Engineer: The target is a plasmid stabilization system protein from Olsenella.

Target sequence: MPSTRGSHGMARLLFAEQFIDDAEAIYTPRLASRLERILRMVESFPLSGSSDLPDSIRRVHGDGTRKCSLPPFDLIYEYDEKDDAVTLMGIIPQRRMW

Starting minibinder: MDKKIKNNYKSLLALYILKVKALKKRVKKAKSLDELLEIEEKMAFLNWLFTRMLEYAGDDDEEEKNEVLESVKDIYKEFQKFLKKYIKKRQ

Analyst: All structures and outcomes here are computed by a structural model, so they are plausible but have not been checked by measurement.

Engineer: What does Arg52His do, in the binder's second helix?

Analyst: Predicted affinity is lower than for the starting design, which remains the running best. Arg52 forms a salt bridge with the target's Glu36, whereas the shorter, mostly neutral histidine only rests against it. That exchange alone does not establish that charge is what matters here.

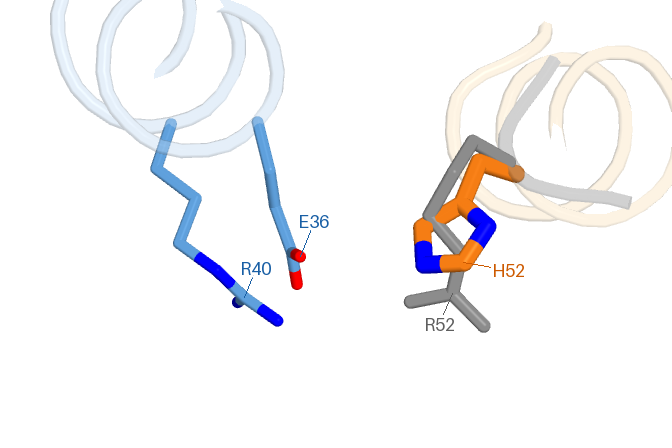
Arg52His near target Glu36 and Arg40, with the old side chain gray, the new one orange and target residues blue. Dashes in these pictures mark polar contacts in a single prediction; the discussion ignores those that don't recur across predictions.

Engineer: And Trp48Tyr, one turn earlier?

Analyst: It lowers predicted affinity, so tryptophan stays. Trp48 lies against the target's Ala32 and Leu35. Its broad double ring may cover that nonpolar patch better than tyrosine can, but the mutant has no reliable pose to support the idea.

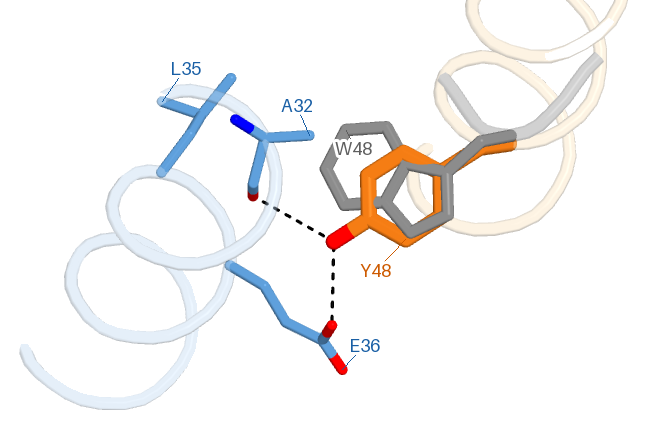
Trp48Tyr beside target Ala32, Leu35 and Glu36.

Engineer: How about Tyr56Trp, farther along that helix?

Analyst: Predicted affinity is about the same, and the running best keeps Tyr56. Both rings touch the target's Leu13, Phe15 and Leu39, with tryptophan trading Glu43 for Glu36. Binder Lys42 also gains a hydrogen bond to the backbone of target Glu24. Either large aromatic seems to suit this mostly hydrophobic site.

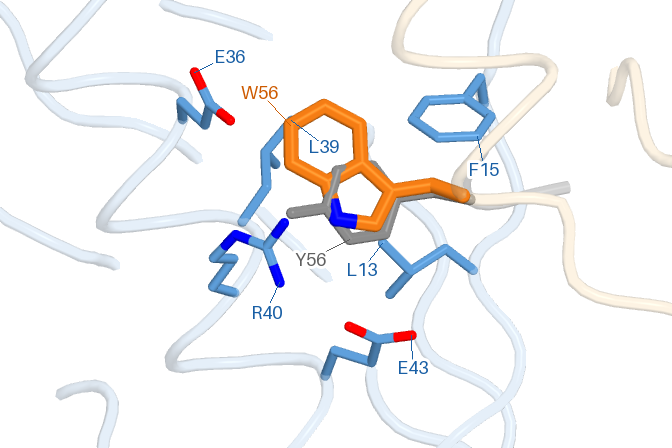
Tyr56Trp among target Leu13, Phe15, Glu36, Leu39, Arg40 and Glu43.

Engineer: What happens with Phe45Met, also in the second helix?

Analyst: The mutant has lower predicted affinity and is dropped. Phe45 spans the target's Ala23, Glu24, Tyr27 and Ala32, while methionine keeps only Ala32. Binder Tyr56 also loses touch with target Leu39. A flexible chain probably cannot fill the space as a flat ring does.

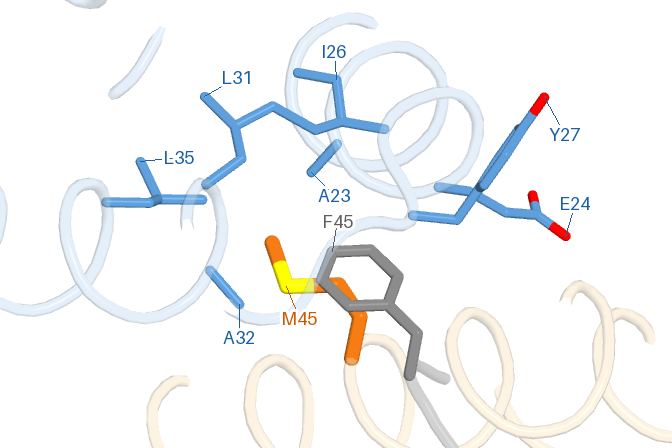
Phe45Met with target Ala23, Glu24, Tyr27, Leu31, Ala32 and Leu35.

Engineer: And Lys42Tyr, a turn before that?

Analyst: Predicted affinity comes out lower, so lysine is retained. Lys42 leans on Tyr27 in a target loop. The model cannot place the tyrosine mutant with confidence, which leaves the cause open.

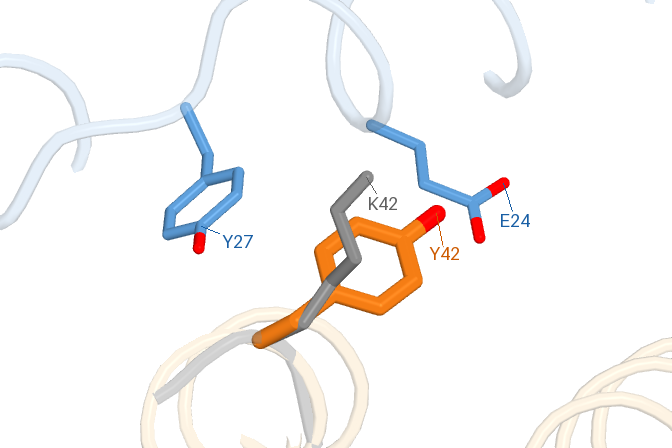
Lys42Tyr near target Glu24 and Tyr27, with the mutant overlaid on the earlier design's pose.

Engineer: What about Lys4Leu, in the binder's N-terminal loop?

Analyst: Here predicted affinity is lower, and the starting design stands. Lys4 makes a backbone-to-backbone hydrogen bond with target Glu17. Leucine instead touches target Ala16, and the pose shifts: binder Lys3 now bonds to the Glu17 backbone, while binder Ile5 bonds to the backbone of target Phe15 and touches Glu17. Binder Leu15 and Phe50 both lose target Ile20, so the loop's new alignment may cost packing in the helices.

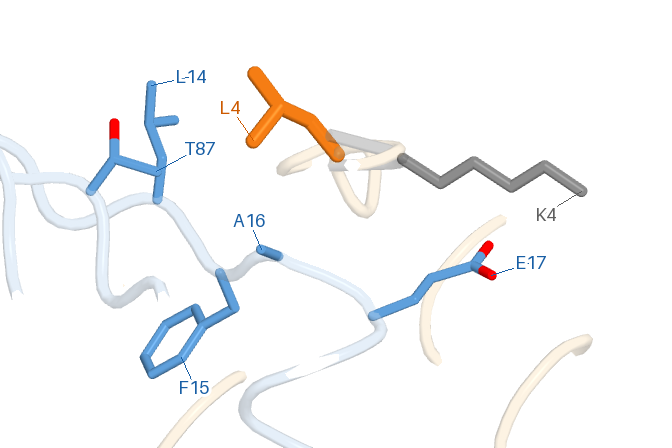
Lys4Leu alongside target Leu14, Phe15, Ala16, Glu17 and Thr87.

Engineer: How does Lys6Leu fare, in the same loop?

Analyst: Predicted affinity is higher, making this mutant the running best. Leucine preserves the backbone hydrogen bond with target Phe15 but gives up lysine's contact with target Ile20. An uncharged side chain may be easier to accommodate near those hydrophobic residues, though no new contact explains the gain.

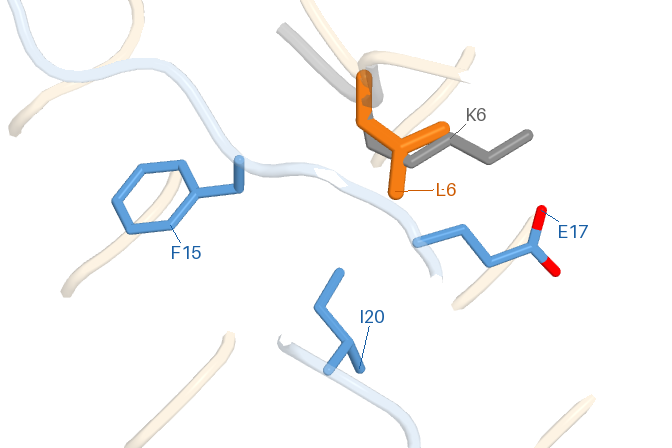
Lys6Leu next to target Phe15, Glu17 and Ile20.

Engineer: And Leu15Phe, in the binder's first helix?

Analyst: This raises predicted affinity, and it joins Lys6Leu in the running best. Leucine touches only target Ile20, whereas the ring reaches Glu17 as well. Binder Leu6 now also meets Glu17, and binder Lys42 hydrogen-bonds to the backbone of target Glu24. The larger side chain plausibly fills spare room against this target helix.

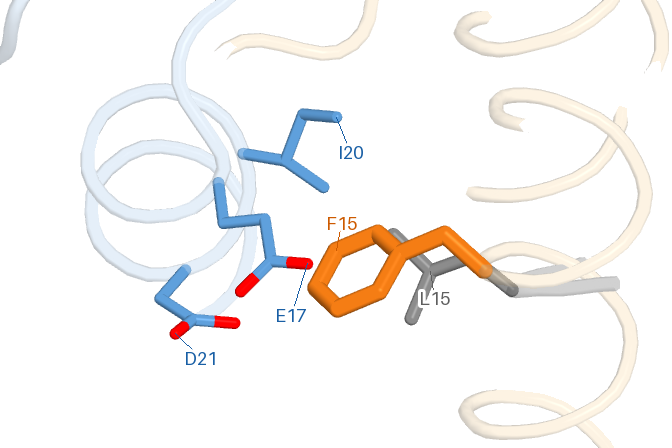
Leu15Phe facing target Glu17, Ile20 and Asp21.

Engineer: What does Phe45Leu do in the second helix?

Analyst: Predicted affinity is far lower, so Phe45 stays. In the running best its ring contacts the target's Ala23, Glu24 and Tyr27. Leucine holds only Tyr27, and neighboring binder Leu46 loses Glu24. As with methionine, being hydrophobic seems insufficient without the ring's reach and shape.

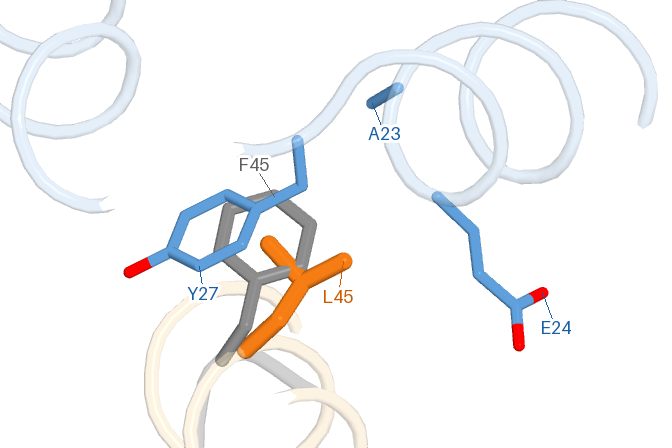
Phe45Leu against target Ala23, Glu24 and Tyr27.

Engineer: What about Lys19Tyr, in the first helix?

Analyst: That mutant's predicted affinity is much lower, and it is set aside. Lys19 forms salt bridges with the target's Asp21 and Glu24. Tyrosine touches both, plus Ile20, and hydrogen-bonds to the side chain and backbone of Asp21. Elsewhere, binder Leu6 gains Ile20 and Lys42 pairs with Glu24. However, binder Lys3, Ile5 and Arg52 lose their links to target Val60, Thr87 and Glu36, respectively. The new contacts apparently cannot replace a positive charge between the acidic residues.

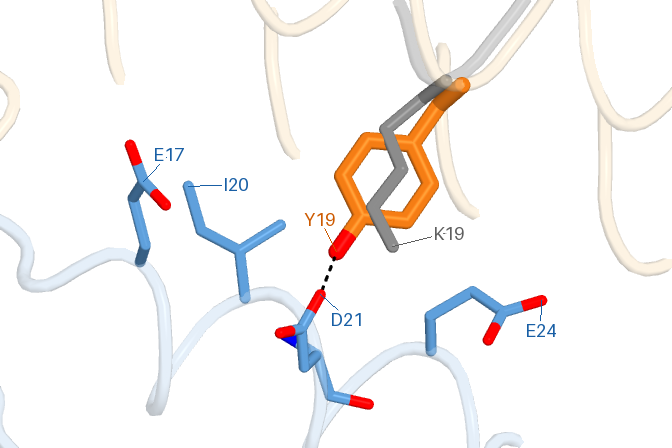
Lys19Tyr with target Glu17, Ile20, Asp21 and Glu24.

Engineer: And Ala57Met, at the end of the second helix?

Analyst: Predicted affinity is higher, so the replacement enters the running best. Alanine just grazes target Leu13, while methionine brushes Arg12, Leu13 and Phe15 on the same strand. Binder Arg52 also comes close to the like-charged target Arg40. The longer side chain may cover the strand better, but such light contacts are a weak explanation.

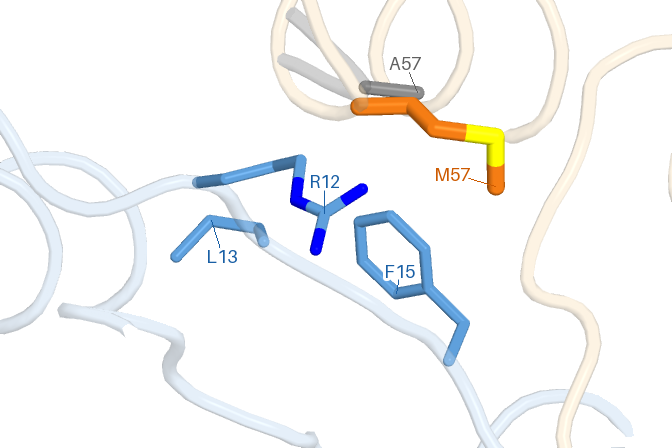
Ala57Met near target Arg12, Leu13 and Phe15.

Engineer: How about Tyr56Lys, next door?

Analyst: It gives lower predicted affinity, and tyrosine remains. Tyr56 now contacts the target's Leu13, Leu39, Arg40 and Glu43 and hydrogen-bonds to Glu36. Lysine keeps Leu13, including a backbone hydrogen bond, and forms a salt bridge with Glu43, but loses the others. Since tryptophan is tolerated, broad aromatic coverage probably matters more here than a charge pair.

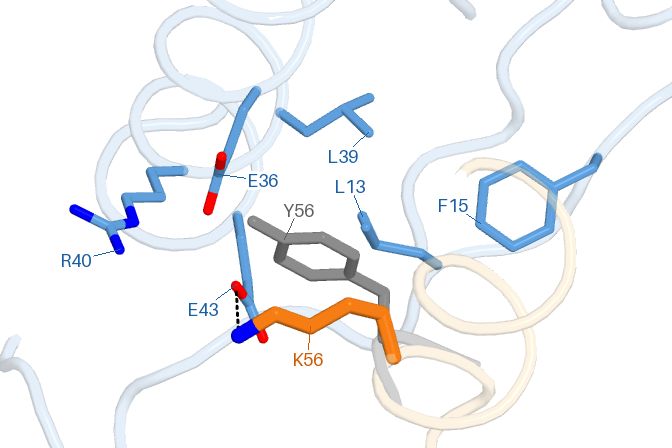
Tyr56Lys among target Leu13, Phe15, Glu36, Leu39, Arg40 and Glu43.

Engineer: What comes of Gly58Val, in the loop after that helix?

Analyst: Predicted affinity is lower with valine, so glycine stays. Glycine makes only glancing contact with target Arg12, while valine presses against Arg5 and Arg12. Added contact does not account for a loss. One possibility is that the turn needs backbone angles that suit glycine and strain a branched residue.

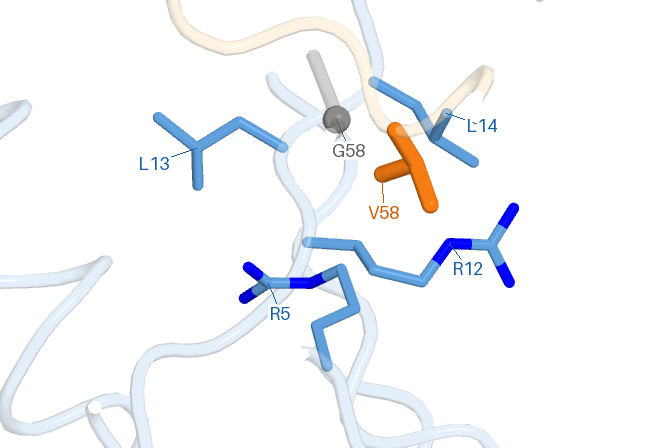
Gly58Val beside target Arg5, Arg12, Leu13 and Leu14.

Engineer: And Met53Ala, within the second helix?

Analyst: The result is higher predicted affinity and a new running best. Methionine touches the target's Phe15 and Ile20, and alanine keeps only Phe15. Contacts appear elsewhere, though: binder Lys3 with target His61, binder Lys42 with target Tyr27, and binder Met57 with target Leu14. Removing bulk may let the surrounding surfaces settle together, and alanine also suits a helix.

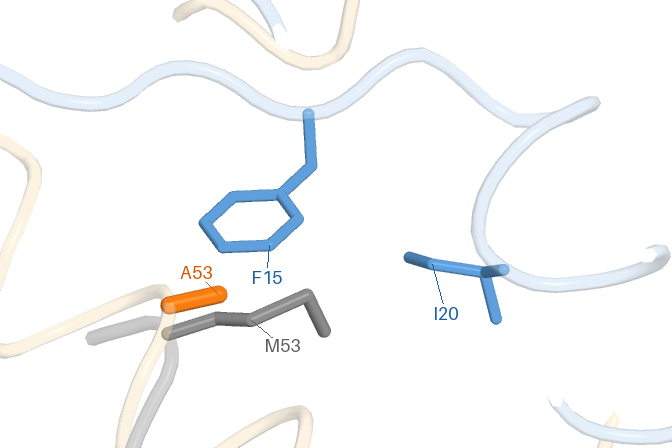
Met53Ala facing target Phe15 and Ile20.

Engineer: What does Glu41Gly do, earlier in that helix?

Analyst: Predicted affinity ends up lower, so Glu41 is kept. Glutamate rests on target Tyr27, which glycine scarcely reaches. Binder Met1 and Leu49 gain target His61 and Phe15, but binder Phe45, Trp48 and Met57 lose target Leu31, Ala32 and Leu14, respectively. Glycine may both uncover the tyrosine and loosen the helix that carries the aromatic side chains.

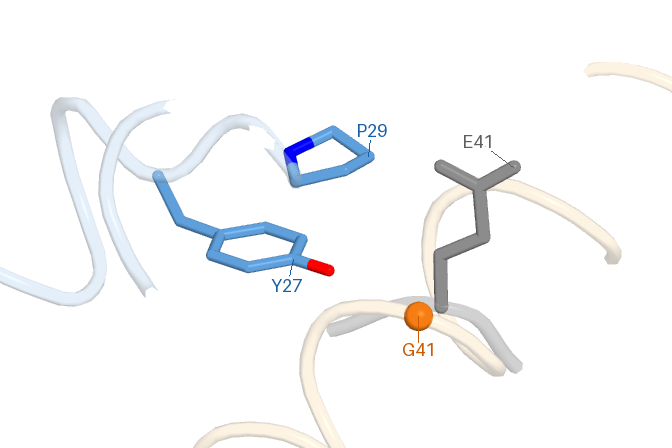
Glu41Gly near target Tyr27 and Pro29.

Engineer: How does Phe45Leu fare in the current running best?

Analyst: Once more, predicted affinity is far lower, and the replacement is discarded. Phe45 now reaches the target's Ala23, Tyr27, Leu31, Ala32 and Leu35, while leucine manages only Ala23 and Tyr27. Binder Met57 gains a backbone hydrogen bond to target Arg12 but loses Leu14, and binder Tyr56 loses target Leu39. The same outcome in both backgrounds suggests that this pocket needs the ring.

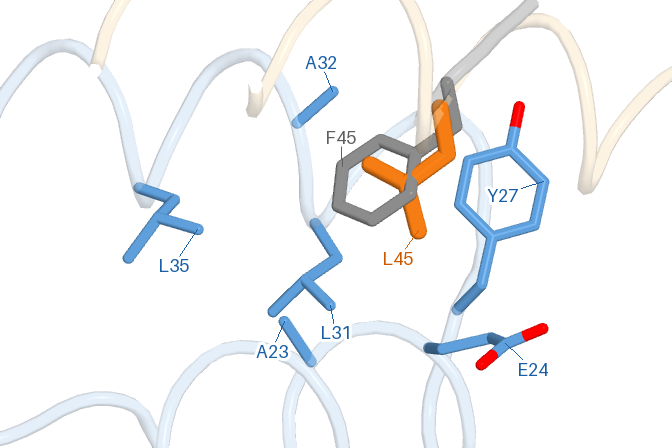
Phe45Leu with target Ala23, Glu24, Tyr27, Leu31, Ala32 and Leu35.

Engineer: And Lys19Ala, in the first helix?

Analyst: Alanine leaves predicted affinity much lower, so Lys19 stays. The salt bridges to target Asp21 and Glu24 disappear, and no stable contact takes their place. Binder Phe45 and Met57 also lose target Leu31 and Leu14. With both a large and a small neutral residue faring badly, the missing charge is the likeliest cause.

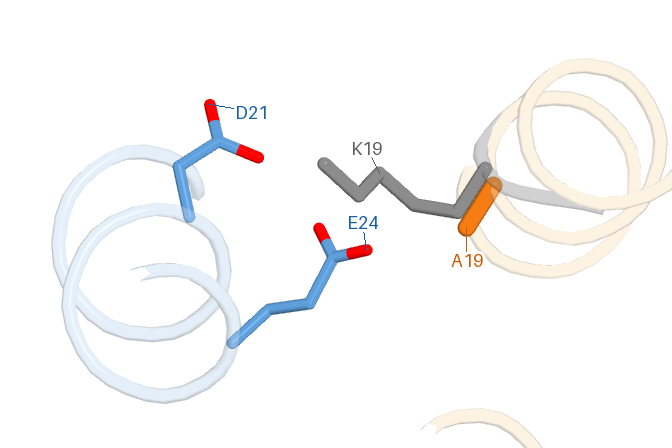
Lys19Ala opposite target Asp21 and Glu24.

Engineer: What about Arg52Glu, in the second helix?

Analyst: Predicted affinity is essentially unchanged, and the running best keeps arginine. Arg52 pairs with target Glu36 but also sits near the positive Arg40. Glutamate has neither interaction and lies near the like-charged Glu36, while binder Tyr56 loses target Phe15. Attraction and repulsion may partly cancel for arginine. The salt bridge therefore looks dispensable, and its loss alone is a poor explanation for the histidine result.

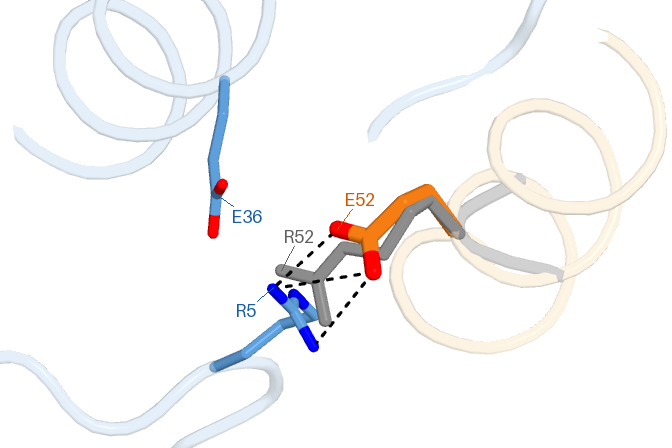
Arg52Glu with target Arg5 and Glu36.

Engineer: And Arg90Lys, in the binder's third helix?

Analyst: There is no real change in predicted affinity, so Arg90 remains. Neither side chain has a lasting contact with the target, and the replacement preserves the charge.

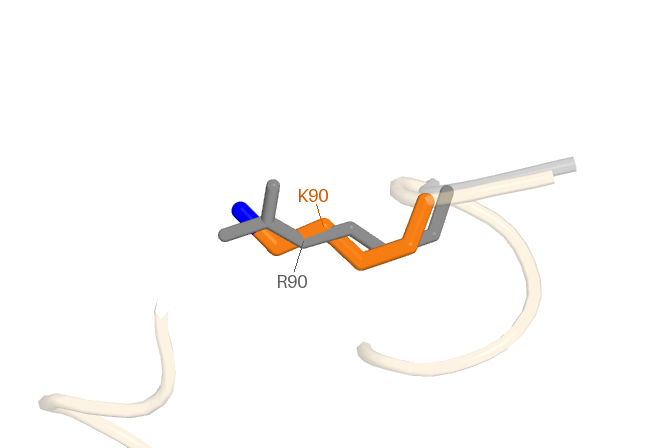
Arg90Lys, with no target residue near enough to be drawn.

Engineer: Which design is best overall?

Analyst: The one carrying Lys6Leu+Leu15Phe+Ala57Met+Met53Ala. Its predicted affinity is far higher than the starting design's, and its interface is modelled with confidence.

Final sequence: MDKKILNNYKSLLAFYILKVKALKKRVKKAKSLDELLEIEEKMAFLNWLFTRALEYMGDDDEEEKNEVLESVKDIYKEFQKFLKKYIKKRQ

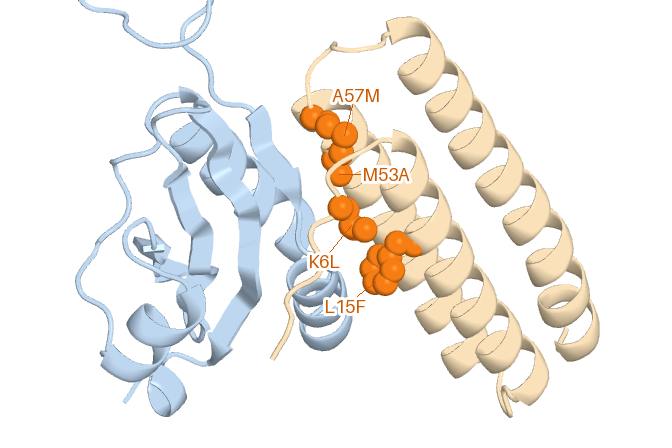
The whole final complex, with the target pale blue, the binder pale orange and side chains that differ from the start as orange spheres.

Engineer: What does this target want from a binder?

Analyst: The predictions most strongly favor a positive charge at binder position 19, between target Asp21 and Glu24, and phenylalanine at position 45, in the pocket lined by target Ala23, Tyr27, Leu31, Ala32 and Leu35. They also favor tryptophan at 48 over target Ala32, and a large aromatic at 56 against target Leu13, Phe15 and Leu39. Binder Glu41 and Lys42 are worth keeping beside target Tyr27.

Around target Phe15, Glu17 and Ile20, the preferred fit combines a ring at binder position 15, a small residue at 53 and leucine at 6, with methionine at 57 reaching target Leu14. The binder's N-terminal loop holds on through backbone hydrogen bonds from Lys4 and Leu6 to target Glu17 and Phe15. Position 52 accepts arginine or glutamate, although histidine fares worse.

The predictions argue against neutralizing binder position 19, replacing the rings at 45 or 56 with non-aromatic chains, or shrinking the ring at 48. They also disfavor leucine at 4, glycine at 41, tyrosine at 42 and valine at 58. Extra contacts are no guarantee of higher predicted affinity, and a smaller side chain can do better where it appears to let its neighbors fit.